A tyrosine at the end of a helix, with an arginine beside it, marks this site on polyhydroxyalkanoic acid synthase from Pseudomonadota. A second helix nearby offers a mix of hydrophobic and charged side chains. The binder is a nanobody with three binding loops, CDR1, CDR2 and CDR3.

Target sequence, possibly a single domain of the protein: MSRIEILHPHARRPEDVRRLVADIAAKLQERYGVASTADGDDAIRLSGTGIQGRIRMQPGQVQVVAELGLLFSAMKDLVEDEIRRVLREKLG

Starting nanobody: QVQLVESGGGLVQAGGSLRLSCAASGSLAIYYKVGWYRQAPGKQRELVAAIILGRGTNYADSVKGRFTLSRDNAKNTVYLQMNSLKPEDTAVYYCNVRFLLDYWGQGTQVTVSS

In silico complex, binder last:
């Protein structure tokens, strides 16, 4: 089991961040079958085969935590790099 | 960051064949879509062929039966075999992979003379 933790600062408005996070969740569901559910008013929980995650929207930053099961743990660095790139592209 | 390097383009007479290669700097295993697009002068970029995770390979109608997309996971390489080439296949061909974002190669020119 591998764990990814990313804290990504940004200067986006909270409503814009929520919209971007919702778009990411929709793409993950469409493309990878990853389910998303609300986790309070400031986070979403992501669940799929071999992956569990959470995106928490905090003032001025986003926290991403992902737990990779046995199926994906060998690809931890690749997944982390892709997550970091998406965050930079979407949030600055 | 994945880097994509295309090769195999060039000038060929109609009816000829070319094989395009796209070498990736790392594993392609996580990408939802892996394939090729093309763009002819004055036209919009269009899908040529793509492997879609869990769904197989899609081809544009204009290339079905003539082009074959394949991949070698051990070499992190994607191939486009182009047979029975026509002048209308003339375009810049771009390797594409998609996770949440699209990544593009620099493109390789294919020119088919009549």
């Amino acid at each position: 089991m591998s764990r990814i933790e990313i804290l990504h600062p940004h200067a986006r408005r909270p409503e814009d961040v929520r919209r971007l996070v919702a778009d990411i969740a929709a793409k993950l569901q469409e493309r990878y079958g990853v389910a998303s559910t609300a986790d309070g008013d400031d986070a979403i929980r992501l669940s799929g085969t071999g992956i569990q995650g959470r995106i928490r929207m905090q003032p001025g930053q986003v926290q991403v935590v992902a737990e990779l099961g046995l199926l994906f743990s060998a690809m931890k660095d690749l997944v982390e790099d892709e997550i970091r790139r998406v965050l930079r592209e979407k949030l600055g | 960051q994945v880097q994509l390097v295309e090769s195999g383009g060039g000038l060929v007479q109609a009816g000829g064949s070319l094989r395009l290669s796209c070498a990736a700097s790392g594993s392609l295993a996580i990408y939802y879509k892996v394939g090729w697009y093309r763009q002819a002068p004055g036209k919009q970029r269009e899908l040529v062929a793509a492997i879609i995770l869990g769904r197989g390979t899609n081809y544009a109608d204009s290339v079905k039966g003539r082009f074959t997309l394949s991949r070698d996971n051990a070499k992190n390489t994607v191939y486009l075999q182009m047979n029975s080439l026509k002048p209308e296949d003339t375009a810049v061909y771009y390797c594409n992979v998609r996770f949440l974002l699209d990544y593009w190669g620099q493109g390789t020119q294919v020119t088919v003379s009549s």

The structures and binding effects described here may be plausible, but all are computed and none is measured. Numbering runs sequentially along each chain and follows no antibody scheme. Every replacement is made in the binder, on the best design so far. Both chains start with a Y32, so watch whose is meant.

## Step 1: positions 29 and 100

Binder A29 in CDR1 grazes target M75, while L100 in CDR3 rests on target K27, L28 and V86. What happens with A29→V and L100→P?

The variant scores far below the starting design and has no reliable pose. Proline may bend CDR3 and remove a hydrophobic bridge between the helices, though the valine could also contribute.

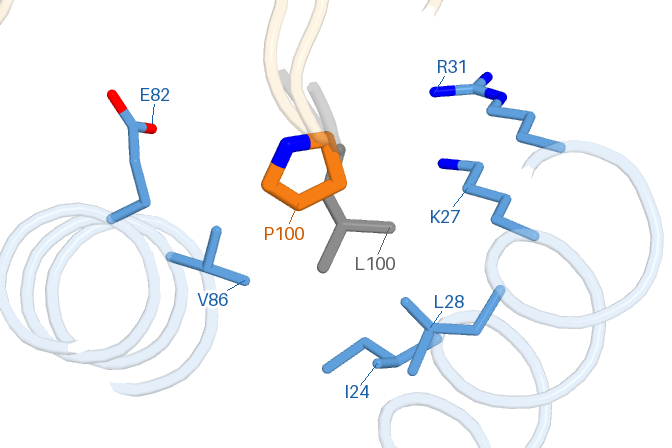
L100→P overlaid on the earlier pose near target K27, L28 and V86, with the old side chain gray, the new one orange and target residues blue. The close-ups each come from a single predicted structure, whose polar contacts are dashed; only those that persist from model to model count as bonds in the text.

## Step 2: positions 29 and 52

Binder I52 in CDR2 has no lasting target contact. How does I52→R fare alongside A29→L, at the edge of target M75?

It ranks lower. L29 still only grazes M75, and R52 finds no partner. Binder L100 gains a backbone hydrogen bond to target R31 but leaves K27. These small shifts do not clearly explain the drop.

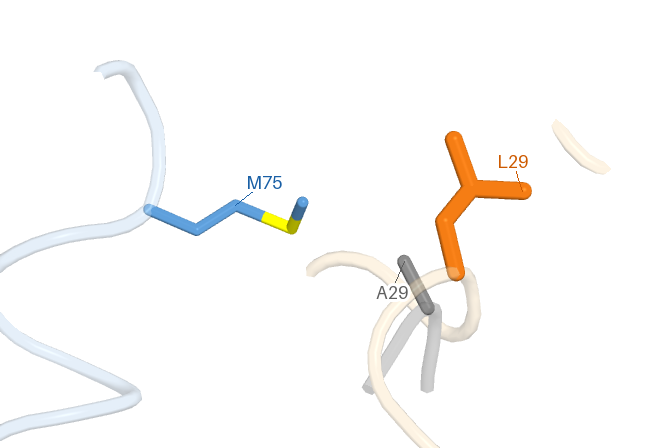
A29→L beside target M75.

## Step 3: positions 27 and 32

In CDR1, S27 brushes target L78. Binder Y32 lies against target R31 and Y32, with a backbone hydrogen bond to the latter. What do S27→T and Y32→N do?

The pair underperforms badly in silico, leaving the pose uncertain. Asparagine probably cannot cover the surface that a ring does, but the threonine's share is unknown.

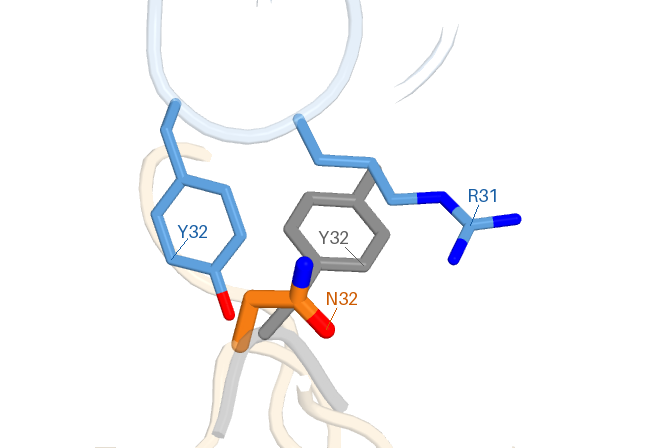
Y32→N overlaid on the earlier pose, with target R31 and Y32.

## Step 4: positions 53 and 99

Binder L53 in CDR2 leans on target Y32. F99 in CDR3 touches target Y32 and E82 and makes a backbone hydrogen bond to R31. How do L53→R and F99→L compare?

They rank much lower, with no dependable placement. Both alter the packing around the target's tyrosine, and the arginine may bring positive charge near R31. Either could be responsible.

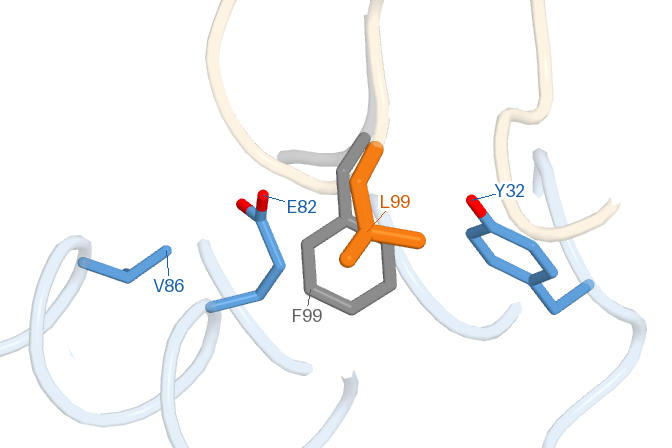
F99→L overlaid on the earlier pose, with target Y32, E82 and V86.

## Step 5: positions 30 and 32

Binder I30 in CDR1 sits on target M75 and L78, its backbone hydrogen-bonded to target Y32. What follows from I30→P together with Y32→F, in the ring facing target R31?

This design scores far below the start and finds no convincing pose. Proline restricts the backbone and lacks an amide hydrogen, while phenylalanine lacks the hydroxyl. Their effects cannot be separated.

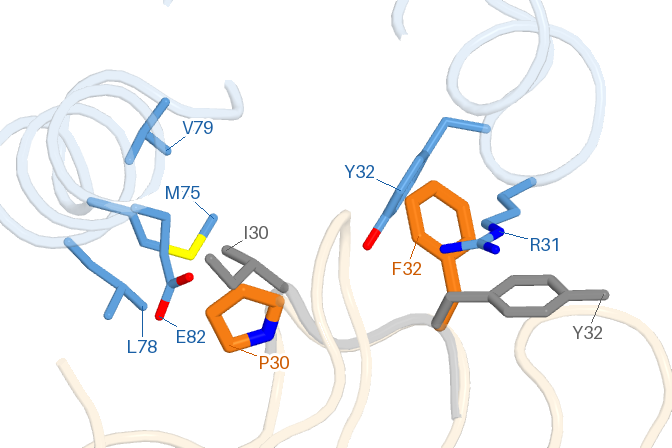
I30→P and Y32→F overlaid on the earlier pose, with target R31, Y32, M75 and L78.

## Step 6: position 30

I30→V alone removes one carbon from the binder side chain on target M75 and L78. How does the design respond?

It ranks far lower, and its placement becomes unreliable. Valine keeps the branching and the hydrophobic character, so this patch seems to need isoleucine's extra reach.

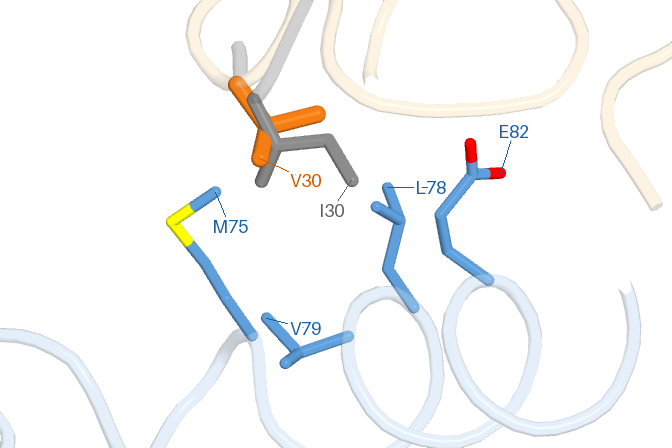
I30→V near target M75, L78 and V79.

## Step 7: positions 27 and 30

Binder S27 skims target L78, and I30 covers M75 and L78. What comes of enlarging both, with S27→L and I30→Y?

The variant underperforms heavily in silico, with no trustworthy pose. Taken with the valine result, this suggests a close fit at position 30, although L27 might also crowd the loop.

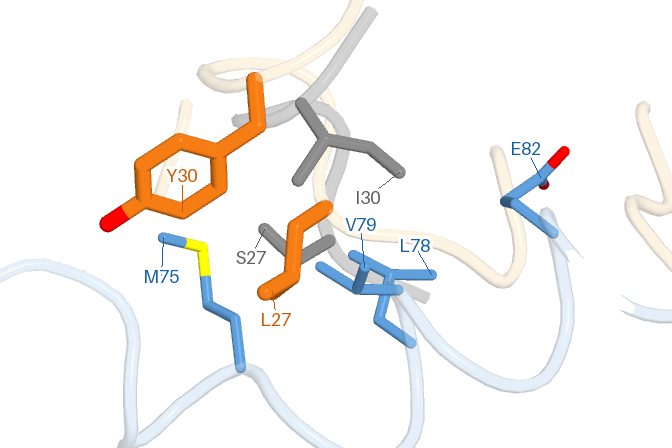
I30→Y and S27→L overlaid on the earlier pose, with target M75, L78 and V79.

## Step 8: positions 27 and 31

Binder Y31 in CDR1 touches target E82 and hydrogen-bonds to it. Where does Y31→I land when paired with S27→T, next to target L78?

It lands far below the start in score, without a credible pose. Isoleucine's side chain cannot hydrogen-bond to glutamate, but S27→T also appears in step 3 and could be the cause.

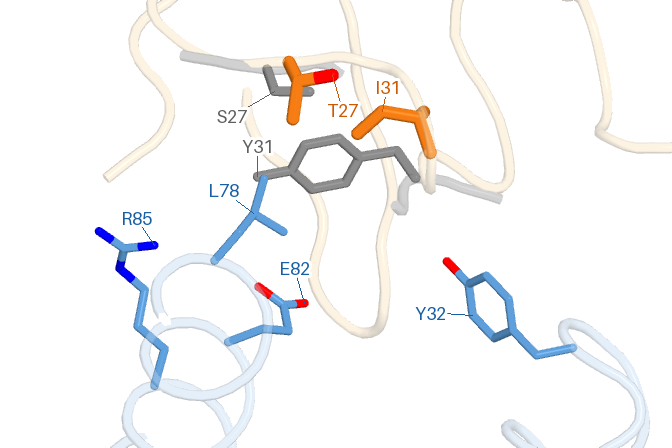
Y31→I and S27→T near target L78, E82 and R85.

## Step 9: positions 99 and 103

Binder F99 contacts target R31, Y32 and E82. At the end of CDR3, Y103 lies on target E82 and R85 and hydrogen-bonds to both. What is the effect of F99→R and Y103→S?

The design ranks much lower and cannot be placed with confidence. Losing both rings probably strips away too much packing, and R99 would put a charge among partly hydrophobic neighbors.

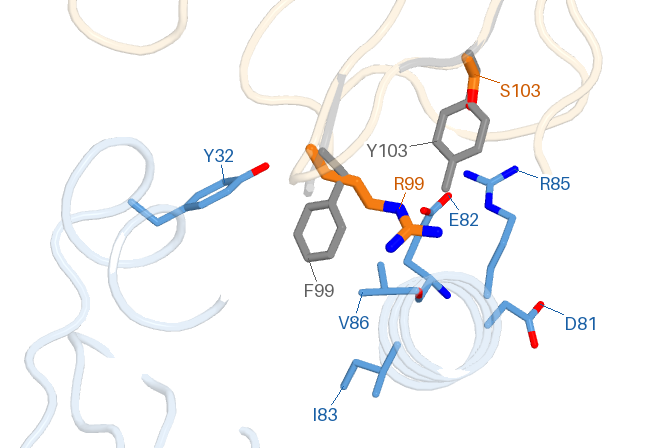
F99→R and Y103→S overlaid on the earlier pose, with target Y32, E82 and R85.

## Step 10: positions 99 and 101

Binder L101 in CDR3 lies along target R85, V86 and E89, while F99 meets Y32 and E82. How do F99→K and L101→E perform?

They score below the start, and the nanobody adopts a different pose. K99 merely brushes target L78, and E101 has no stable contact. This stretch of CDR3 appears to prefer hydrophobic side chains, even with charged target residues nearby.

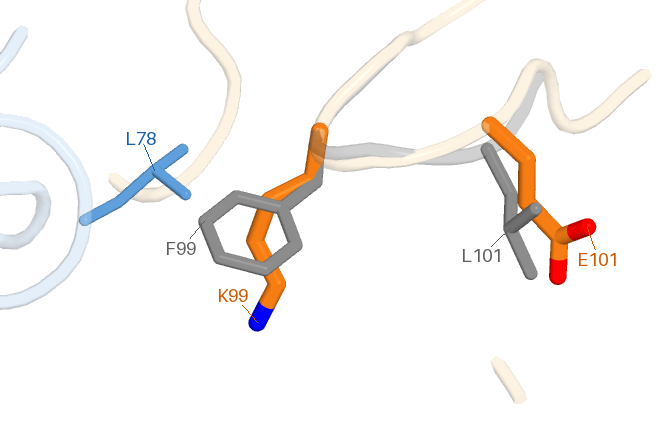
F99→K and L101→E with target L78, the old binder overlaid on the new pose.

## Step 11: positions 32 and 103

Binder Y32 rests on target R31 and Y32, and Y103 on E82 and R85. What changes with Y32→H and Y103→H?

The variant ranks about level with the start, which remains the best design so far. H32 keeps the old contacts and adds a hydrogen bond to the backbone of target R31. H103 holds E82 but loses R85. Elsewhere, binder I30 and F99 reach target V79, while Y31 leaves E82. Histidine's polar ring seems a workable substitute, with gains and losses perhaps cancelling.

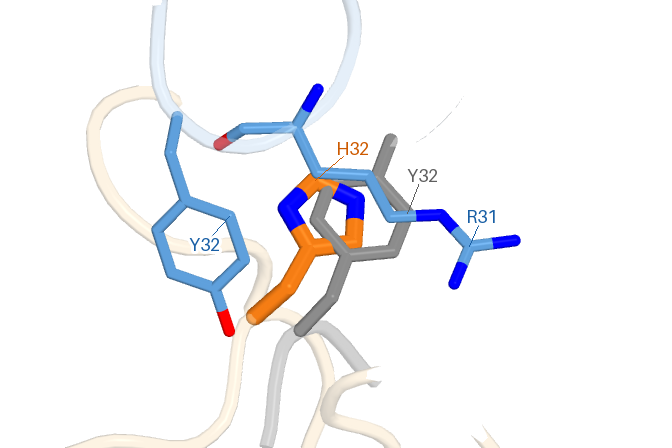
Y32→H against target R31 and Y32.

## Step 12: position 32

What does Y32→Q do by itself, at the binder position facing target R31 and Y32?

It scores far below the start, and no firm pose emerges. Glutamine can hydrogen-bond but has no ring. Since histidine is tolerated, a flat ring against these target side chains probably matters more than polarity alone.

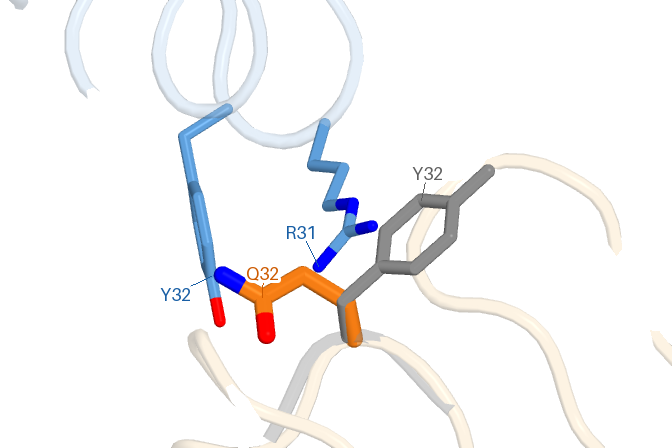
Q32 from Y32→Q overlaid on the earlier pose, with target R31 and Y32.

## Step 13: positions 54 and 102

Neither binder G54 in CDR2 nor D102 in CDR3 has a lasting target contact. What happens with G54→R and D102→F?

The variant outperforms the start in silico and becomes the best design so far, carrying both replacements forward. R54 settles against target Y32, and binder F99 gains contact with V86, while F102 has no steady partner. Arginine's reach may help, though this step does not isolate it.

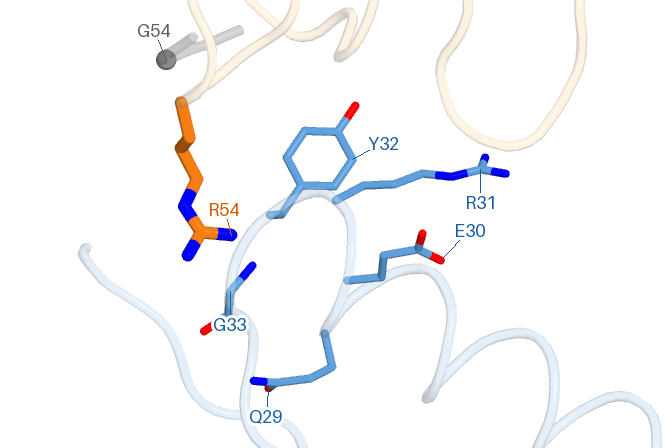
G54→R beside target residues Q29 to G33.

## Step 14: position 98

Binder R98 in CDR3 sits against target R31, which carries the same charge. How does R98→E fare?

It ranks higher and is kept. E98 forms a salt bridge with R31, so turning repulsion into attraction is the likely reason. Binder Q1 gains hydrogen bonds to target D81 and R85, and F99 a backbone bond to target Y32. Binder I30 and Y31 both leave E82, so those contacts look dispensable.

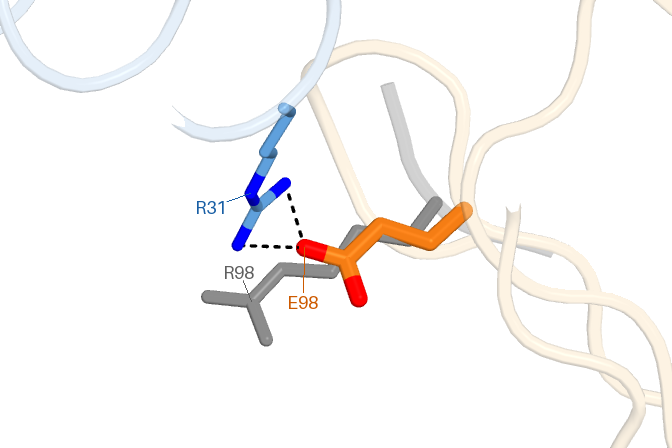
R98→E facing target R31.

## Step 15: positions 98 and 100

Binder E98 pairs with target R31. L100 now rests on target E82 and V86, with a backbone hydrogen bond to E82. What do E98→Y and L100→G bring?

The result scores far below the best design so far, with its pose in doubt. Tyrosine cannot form the salt bridge, and glycine removes a hydrophobic side chain while loosening the loop. Both may hurt.

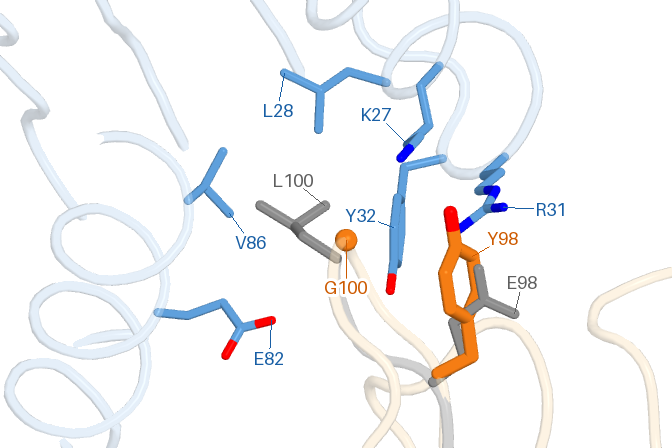
L100→G and E98→Y overlaid on the earlier pose, with target L28, R31, E82 and V86.

## Step 16: positions 54 and 58

Binder R54 now just skims target Q29 through G33, and N58 in CDR2 has no regular contact. How do R54→G and N58→K compare?

They rank lower. Neither new residue holds the target. Binder I30 and Y31 return to target E82, but Q1 and F99 lose their backbone bonds to D81 and Y32. This fits a helpful role for R54, though K58 clouds the comparison.

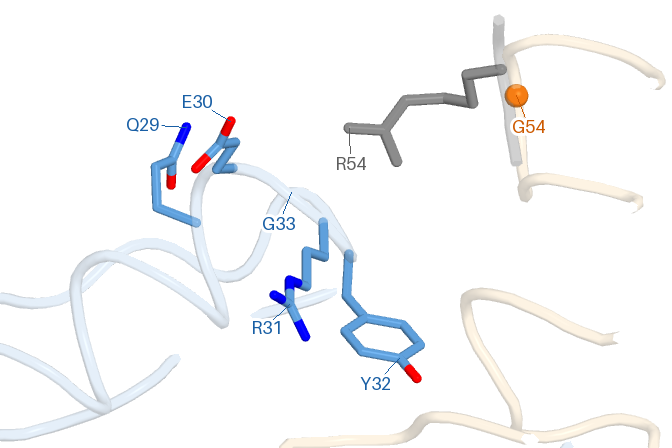
R54→G beside target residues Q29 to G33.

## Step 17: positions 99 and 102

Binder F99 now touches target V79 and E82, its backbone bonded to target Y32, while F102 has no steady contact. What follows from F99→I and F102→E?

The pair outperforms the best design so far in silico, and both replacements are kept. I99 stays on E82 and makes its backbone bond to R31 instead. E102 has no steady partner either. Position 99 evidently needs no ring, but the contacts do not explain the gain or say which replacement supplies it.

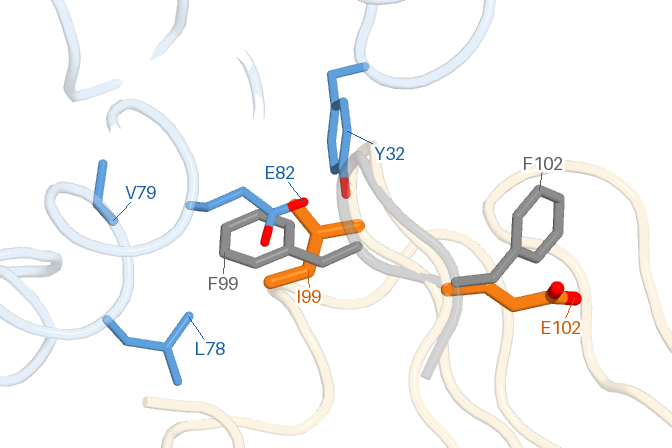
F99→I and F102→E near target Y32, V79 and E82.

## Step 18: position 26

Binder G26 in CDR1 lightly touches target M75 and L78. What does G26→L do?

It scores far below the best design so far. L26 does rest on L78, and binder R54 gains hydrogen bonds to the backbone of target E30 and R31. However, binder S27 leaves M75, and Q1 loses its backbone bond to D81. Glycine may allow a loop shape that leucine cannot, so added contact need not help.

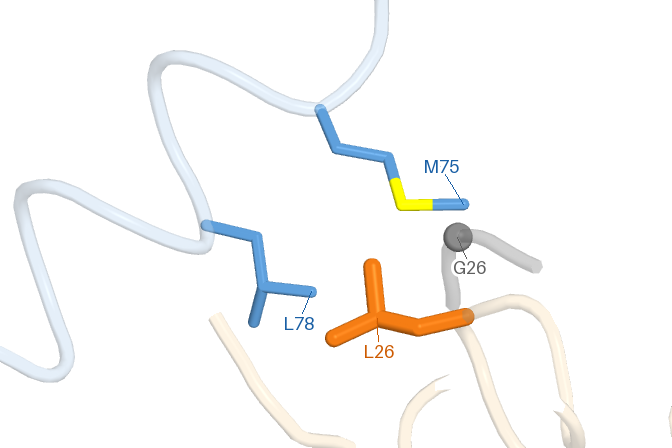
G26→L near target M75 and L78.

## Step 19: positions 27 and 98

Binder S27 now lies on target M75, and E98 pairs with R31. How do S27→W and E98→Y perform?

The variant ranks far lower. W27 spreads across target L71 and M75, and binder I99 reaches L78, but Y98 only grazes target R31 and Y32. The lost salt bridge is a likely cost, though tryptophan's bulk may also count.

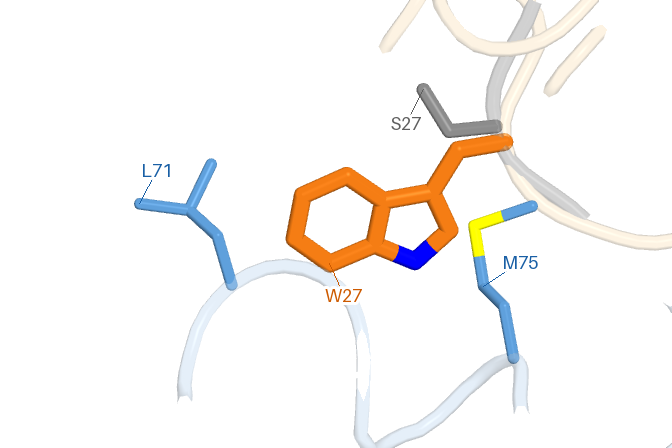
S27→W near target L71 and M75.

## The resulting design

The overall best comes from step 17. It carries G54→R, R98→E, F99→I and D102→E, ranks far higher than the start, and has a confidently predicted interface.

Final nanobody: QVQLVESGGGLVQAGGSLRLSCAASGSLAIYYKVGWYRQAPGKQRELVAAIILRRGTNYADSVKGRFTLSRDNAKNTVYLQMNSLKPEDTAVYYCNVEILLEYWGQGTQVTVSS

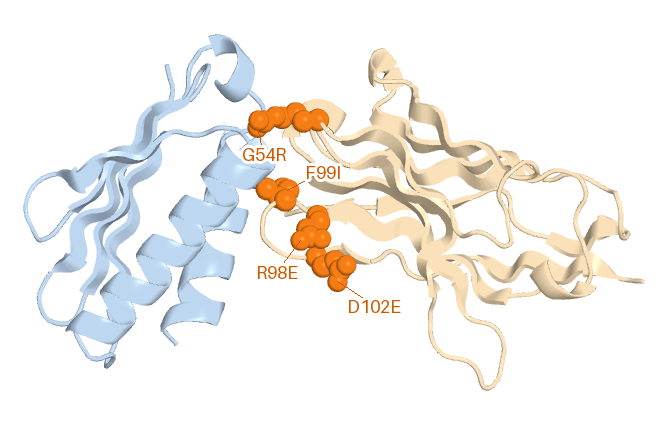
The final complex, with the target pale blue, the binder pale orange and the side chains that differ from the start as orange spheres.

## What this target wants

Around target R31 and Y32, the predictions favor an acid at binder position 98 and a ring at position 32, either tyrosine or possibly histidine. Binder L53 also covers the target's tyrosine, and R55 forms a salt bridge with target E30. Arginine at position 54 seems useful, although its contacts are light.

On target M75 and L78, they favor isoleucine at binder position 30 and glycine at 26. Serine is the safest choice at 27, though it is never replaced alone.

Across the helices, they favor hydrophobic side chains at binder positions 99 to 101. I99 rests on target E82, L100 on K27, L28 and V86, and L101 on E82, R85 and V86, while their backbones hydrogen-bond to R31 or E82. Binder Y103 adds a polar ring against E82 and R85, and the framework's Q1 and V2 meet D81 and L78.

The clearest things to avoid, by these predictions, are a positive charge at 98, a shorter side chain at 30, glutamine at 32 and leucine at 26. Charges at 99 and 101, and proline or glycine at 100, also look unfavorable, though that evidence comes only from paired replacements.